Interviewer: An isoleucine flanked by an arginine and a second isoleucine marks the site, a patch of loops on a leucine-rich repeat protein from Blautia luti. The binder is a nanobody.

The target sequence is: MSLRTVTIGKNVTIIGTNAFYGCKKLSKVNGANNVVKIGNSSFTNCGSLSSITVSETVRIIGKQAFYNCKNFKTITIKTSALSTKTIGSNAFTGTYKKPTIKVPAKQMKTYKKLFGLKGMSSKAIYKK

The starting nanobody is: QVQLQESGGGLVQPGGSLRLSCTASESLSSFVVMGWYRQISGKERELVARIWIGYGGTDYSDSVKGRFTITRDNTKNTVYLQMNSLKRGDTAVYYCNALRLRGLDLDNIWGQGTQVTVSS

Structure prediction before any mutation:
Amino acid sequence: MSLRTVTIGKNVTIIGTNAFYGCKKLSKVNGANNVVKIGNSSFTNCGSLSSITVSETVRIIGKQAFYNCKNFKTITIKTSALSTKTIGSNAFTGTYKKPTIKVPAKQMKTYKKLFGLKGMSSKAIYKK
Amino acid sequence: QVQLQESGGGLVQPGGSLRLSCTASESLSSFVVMGWYRQISGKERELVARIWIGYGGTDYSDSVKGRFTITRDNTKNTVYLQMNSLKRGDTAVYYCNALRLRGLDLDNIWGQGTQVTVSS
Repeated sequence: MSLRTVTIGKNVTIIGTNAFYGCKKLSKVNGANNVVKIGNSSFTNCGSLSSITVSETVRIIGKQAFYNCKNFKTITIKTSALSTKTIGSNAFTGTYKKPTIKVPAKQMKTYKKLFGLKGMSSKAIYKK
Repeated sequence: QVQLQESGGGLVQPGGSLRLSCTASESLSSFVVMGWYRQISGKERELVARIWIGYGGTDYSDSVKGRFTITRDNTKNTVYLQMNSLKRGDTAVYYCNALRLRGLDLDNIWGQGTQVTVSS
């Protein structure tokens, strides 16, 4: 698939299972401000995806959602509502070795542990 | 099974006001987003207003901005739509809608609808 940029519409609350699976040239995702669920394997093997913002509305990150996003250098997490029950297994497995992860200040310690359990690199840098 | 019950519809003159209520059968904390859609006769159901339960943000369609206000009362499990400066074009069946979080799943729940008629 040759898609490089996607804009998620205002009325989209679910990025479906496998929606961008294997989109190796996808580098930019815009407009995901109303997403509630990032579906299973939705960005698996998006090797050019370097950053994403997970909006305040997100409650669910599916199994393997960002699996093998090898260039995934920057992740901004605005939602405070994630837990072990709402992030699927291996959601961040195979991402960048030392990504920068911006998280809400109140969730810093909790999200560091949580994302590690879901495959995030132990070398990731967590910032406010 | 979770239920949404609308009330407050009725007949009103142009320029008038109504307040719709949508009461959930459980705590609003179970929901991600709640709001109203409307179906004008002969048209598809369209978003009117919604409120994001967690972070509190609101969205309005352009046709109602400045005239309608969505609010909530967590102690009554109720979301309100205050409709001011009503126009004949606001005549529709208004449906309450909610997305309910269940682990990795979402339930899309609709009320039965309440009629709003704007007529002189």

Numbering is sequential along each chain, not an antibody scheme. How do the two meet?

Designer: All structures and binding effects here are computed, not measured. That isoleucine is target I60, and L101, L104 and L106 of the binder's CDR3 gather around it. Binder V32 rests on target V36 and R59, while CDR2 contributes R50, W52 and Y55. This design is the first baseline, which only a variant predicted to bind better replaces.

Interviewer: The first trial is Y55->W/L104->S. What happens?

Designer: Predicted affinity falls steeply. In the baseline, Y55 lies against target E56 and T57, while L104 touches target I60 and T86 and hydrogen-bonds through its backbone to target K37. The variant cannot be placed reliably, so neither substitution can be singled out.

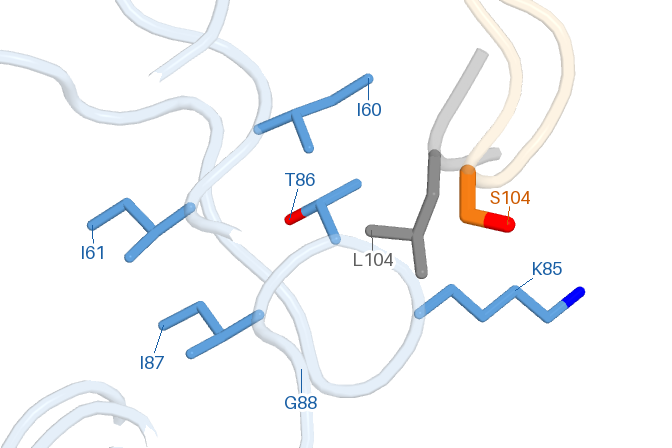
L104->S beside target I60, I61, K85, T86, I87 and G88, with the old side chain gray, the new one orange and target residues blue. These views use one predicted model apiece and draw its polar contacts as dashes; the text goes by what most predictions agree on, which may be fewer bonds.

Interviewer: What about G54->K/G103->E?

Designer: The modelled interaction stays about the same. Position 54 only grazes target R59 either way. E103 settles against target K85, and binder D105 gains a salt bridge to target K37. Meanwhile L104 shifts from target I60 to I87 and G88, and Y55 leaves target E56. Gains and losses may cancel, and neither substitution is kept.

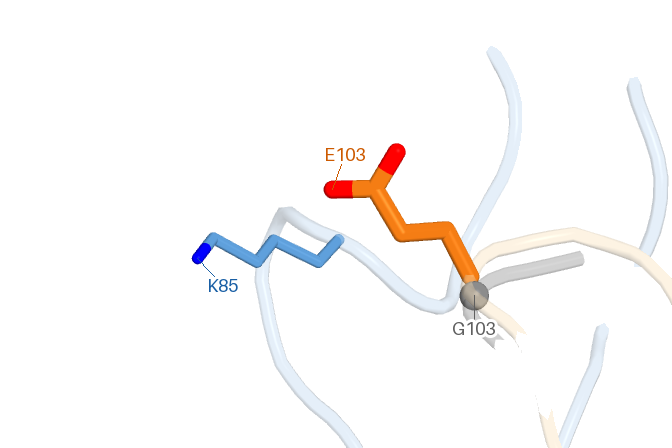
G103->E shown with target K85.

Interviewer: And L99->V/G103->N?

Designer: That pair is predicted to bind worse. L99 originally contacts target T13, and G103 skims target I60, K85 and T86. Valine has less reach than leucine, and asparagine is less flexible than glycine, but without a dependable structure the cause stays open.

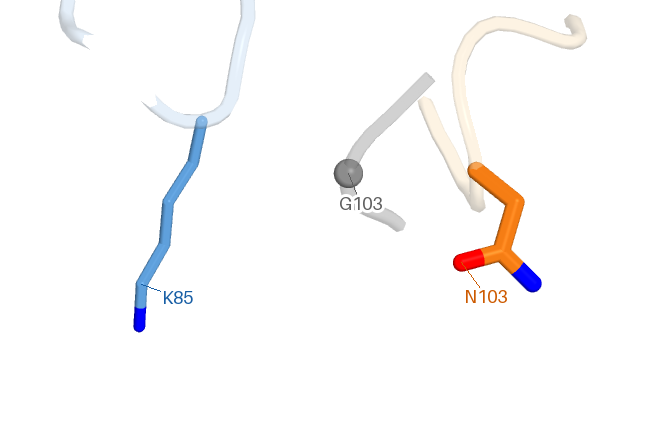
G103->N, laid onto the earlier design's pose, near target K85.

Interviewer: How does G57->K fare?

Designer: Predicted affinity rises, and K57 joins the baseline. The CDR2 glycine has no steady partner, whereas lysine reaches target N34 and hydrogen-bonds to it. Its long chain and amino group suit an asparagine's oxygen, which plausibly explains the gain. Binder L104 also trades target I60 for I87 and G88.

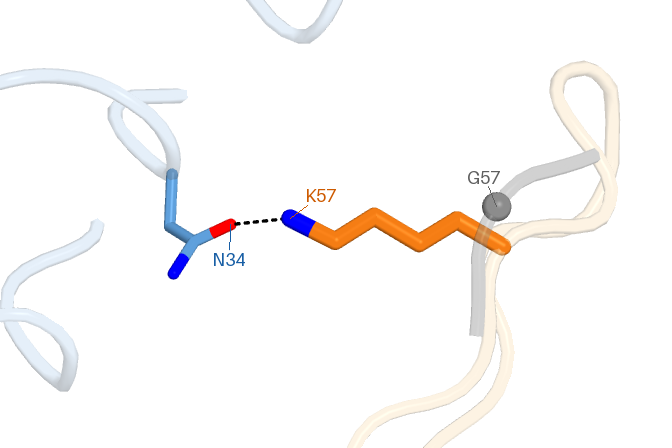
G57->K shown with target N34.

Interviewer: From there, what does W52->N/K57->T do?

Designer: The modelled interaction gets weaker, so the baseline stands. W52 spreads its broad ring over target N34, V36 and T57, while asparagine only brushes that threonine. Binder position 57 also loses its bond to N34. Binder D59 picks up a hydrogen bond to N34, and binder D62 a salt bridge to target K10, but these apparently don't compensate.

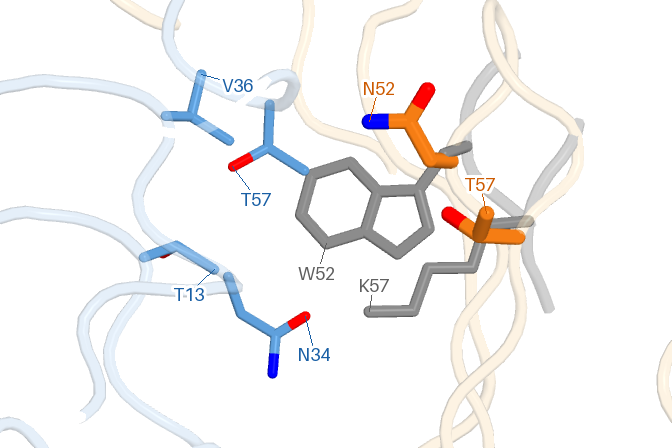
W52->N/K57->T among target T13, N34, V36 and T57.

Interviewer: What comes of V32->K/K57->L?

Designer: It is predicted to bind far worse, and no trustworthy arrangement emerges. In the baseline, V32 nestles against target V36 and R59, and K57 bonds to target N34. Lysine at 32 would bring positive charge near an arginine, and leucine's side chain cannot hydrogen-bond. Either could be responsible.

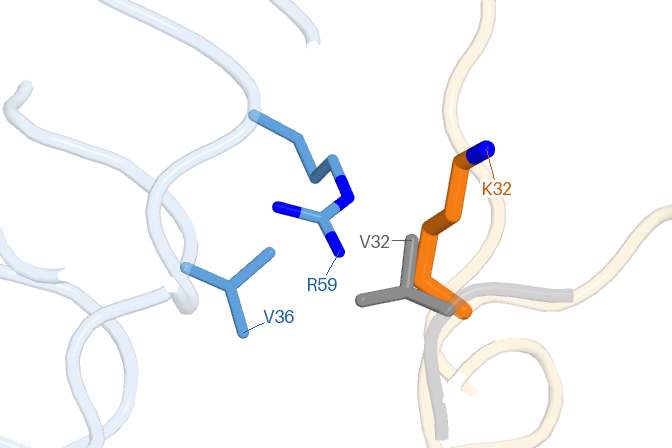
V32->K beside target V36 and R59.

Interviewer: And R50->W/L104->Y?

Designer: Predicted affinity falls sharply. R50 normally hydrogen-bonds to the backbone of target K10, and L104 fits against target T86, I87 and G88 while its backbone holds target K37. The bulky rings may be hard to accommodate, though the variant's placement is too uncertain to tell.

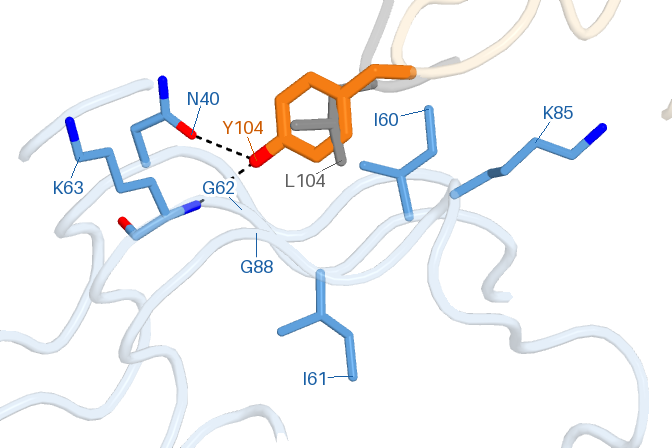
L104->Y with target N40, I60, I61, G62, K63, K85 and G88.

Interviewer: What does Y55->H do?

Designer: Predicted binding is essentially unchanged, so tyrosine stays. Y55 leans on target E56, which the smaller histidine hardly reaches, and binder K57 loses its bond to target N34. That suggests neither contact is indispensable, and that the bond may be only part of what lysine contributes.

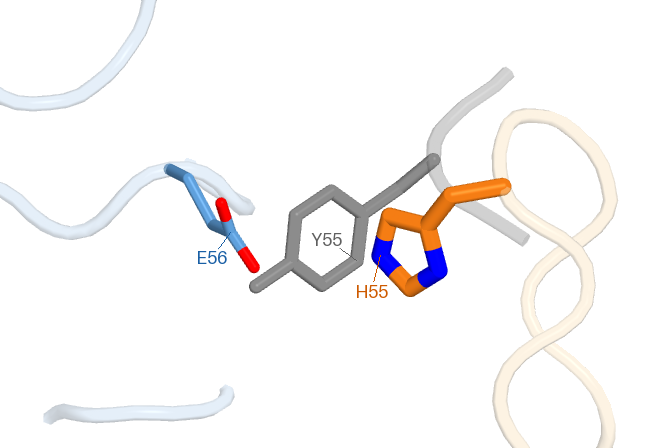
Y55->H beside target E56.

Interviewer: How about L99->F?

Designer: Predicted affinity holds roughly level, and leucine remains. It sits against target T13, whereas phenylalanine makes only glancing contact despite its size. Close packing at this spot seems to matter little.

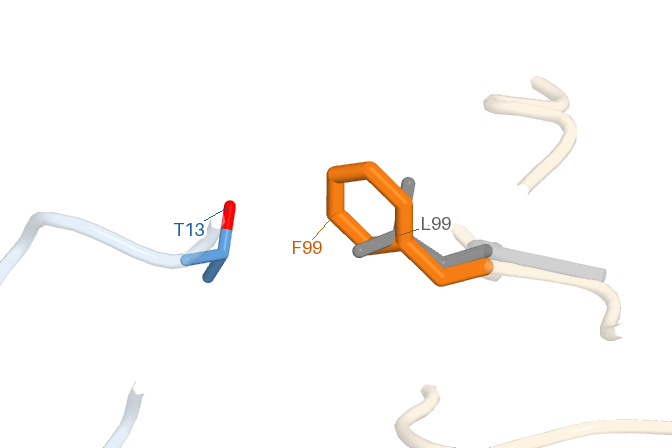
L99->F beside target T13.

Interviewer: What happens with G54->K/L106->P?

Designer: The modelled interaction gets much weaker, with no reliable bound structure. G54 has no lasting contact in the baseline, but L106 lies on a hydrophobic patch of target I14, V36 and I60. Since G54->K appears in an earlier neutral pair, proline is the likelier cause. It would shrink the nonpolar contact and constrain the backbone, although this trial doesn't isolate it.

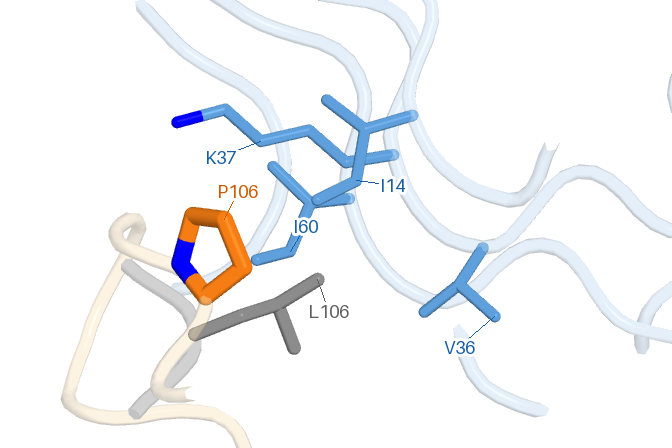
L106->P with target I14, V36, K37 and I60.

Interviewer: And R50->M/L104->D?

Designer: It is predicted to bind about as well as the baseline and isn't carried forward. Position 50 gives up its bond to target K10 and instead packs against target T13 and N34. D104 loses leucine's contacts and merely skirts target I60 and K85, and binder L101 leaves target R59. In exchange, binder L47 meets target K10, while K57 bonds to the backbone of target N33 and forms a salt bridge with target E56. These gains may offset the losses, so neither R50 nor L104 appears strictly required.

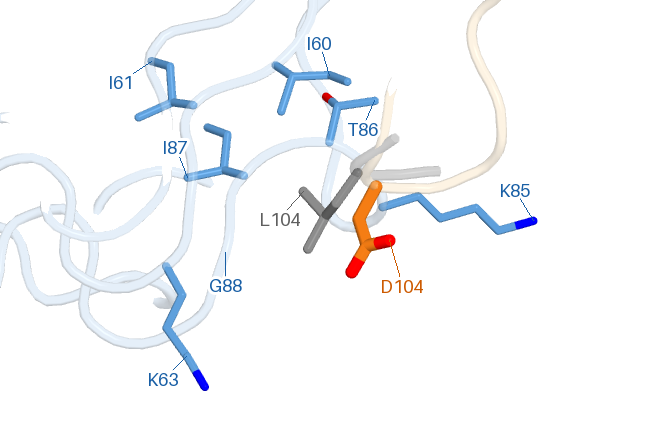
L104->D with target I60, I61, K63, K85, T86, I87 and G88.

Interviewer: Where does R100->K/L101->V lead?

Designer: The modelled interaction gets stronger, and both substitutions enter the baseline. Position 100 has no stable target contact before or after, and V101 touches target R59 and I60 just as leucine does. Binder L106 adds contact with target K37. CDR3 may seat itself more comfortably, but the contacts don't say which substitution helps.

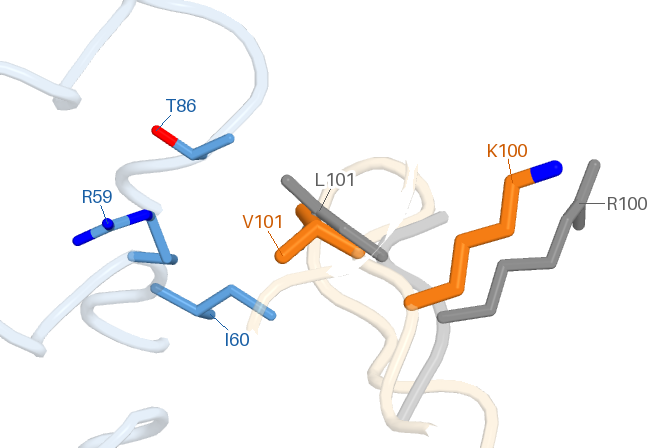
R100->K/L101->V with target R59, I60 and T86.

Interviewer: What about F31->L?

Designer: There is no appreciable change in predicted affinity, so the baseline keeps F31. Neither side chain engages the target consistently from this CDR1 position, which probably explains the indifference.

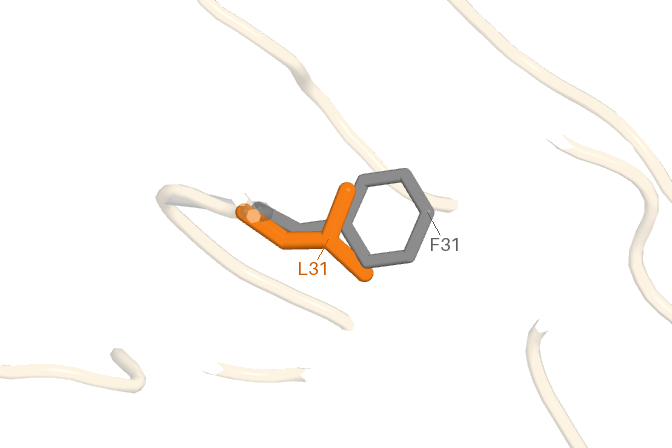
F31->L, with no target residue close enough to be drawn.

Interviewer: How does L104->S/D105->E turn out?

Designer: The variant is predicted to bind much worse. In this baseline, L104 contacts target K63, T86, I87 and G88 and has its backbone bond to target K37. Serine loses all that, keeping only faint contact with target K37, I60 and K85. Position 105 is marginal with either acid, and binder L47 gains contact with target N11. Losing leucine's packing without enough compensation is a plausible cause, though E105 may contribute.

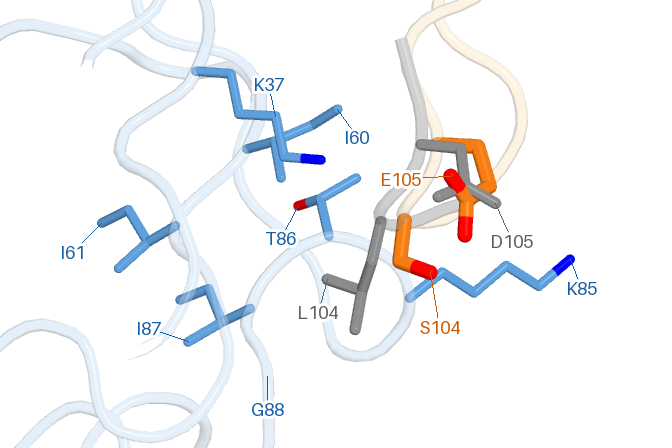
L104->S/D105->E with target K37, I60, I61, K85, T86, I87 and G88.

Interviewer: And F31->L/Y55->S?

Designer: Predicted affinity rises, and both substitutions are kept. Position 31 still has no steady partner. Y55 packs against target E56 and hydrogen-bonds to its backbone, while serine makes no persistent contact. Because F31->L alone is neutral, Y55->S seems to make the difference, at least alongside L31. The contacts don't explain why.

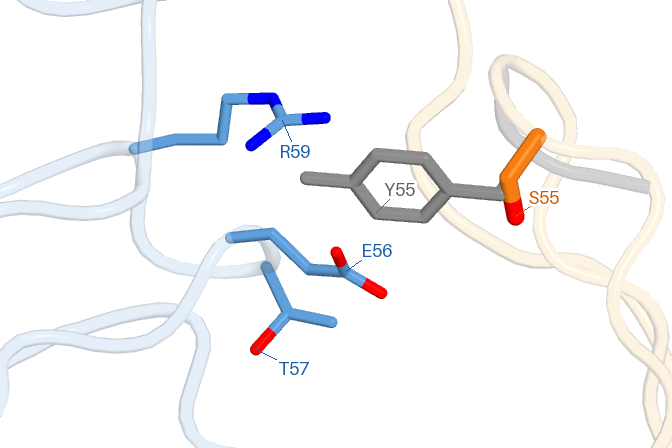
Y55->S with target E56, T57 and R59.

Interviewer: Which design comes out best overall?

Designer: The one carrying F31->L/Y55->S/G57->K/R100->K/L101->V. It is predicted to bind far better than the start, and its interface is modelled with confidence.

Its sequence is: QVQLQESGGGLVQPGGSLRLSCTASESLSSLVVMGWYRQISGKERELVARIWIGSGKTDYSDSVKGRFTITRDNTKNTVYLQMNSLKRGDTAVYYCNALKVRGLDLDNIWGQGTQVTVSS

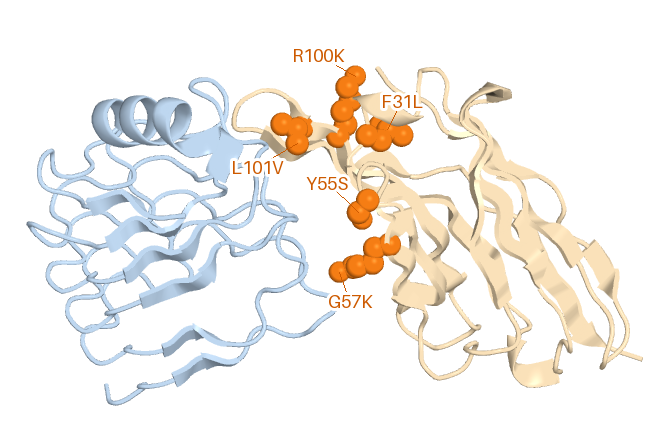
The whole final complex, with the target pale blue, the binder pale orange and side chains that differ from the start as orange spheres.

Interviewer: So what does this target want from a binder?

Designer: The predictions favor nonpolar side chains around target V36 and I60. Binder V32 covers V36 and R59, V101 covers R59 and I60, and L106 spans I14, V36, K37 and I60. A broad aromatic at binder 52 lies across target N34, V36 and T57. Leucine at binder 104 extends the interface to target T86, I87 and G88, with its backbone bonded to K37.

Around that core, they favor long hydrogen-bond donors: binder K57 for target N34, and binder R50 for the backbone of target K10. Binder positions 31 and 99 accept either leucine or phenylalanine, and 55 does well with a small serine.

The substitutions to avoid are lysine at 32, asparagine at 52, proline at 106, serine or tyrosine at 104, and tryptophan at 50, along with giving up K57. Those warnings all come from paired substitutions, so each is an inference. Aspartate at 104 is tolerated alongside methionine at 50, which suggests that leucine's packing can be given up when enough new contact forms elsewhere.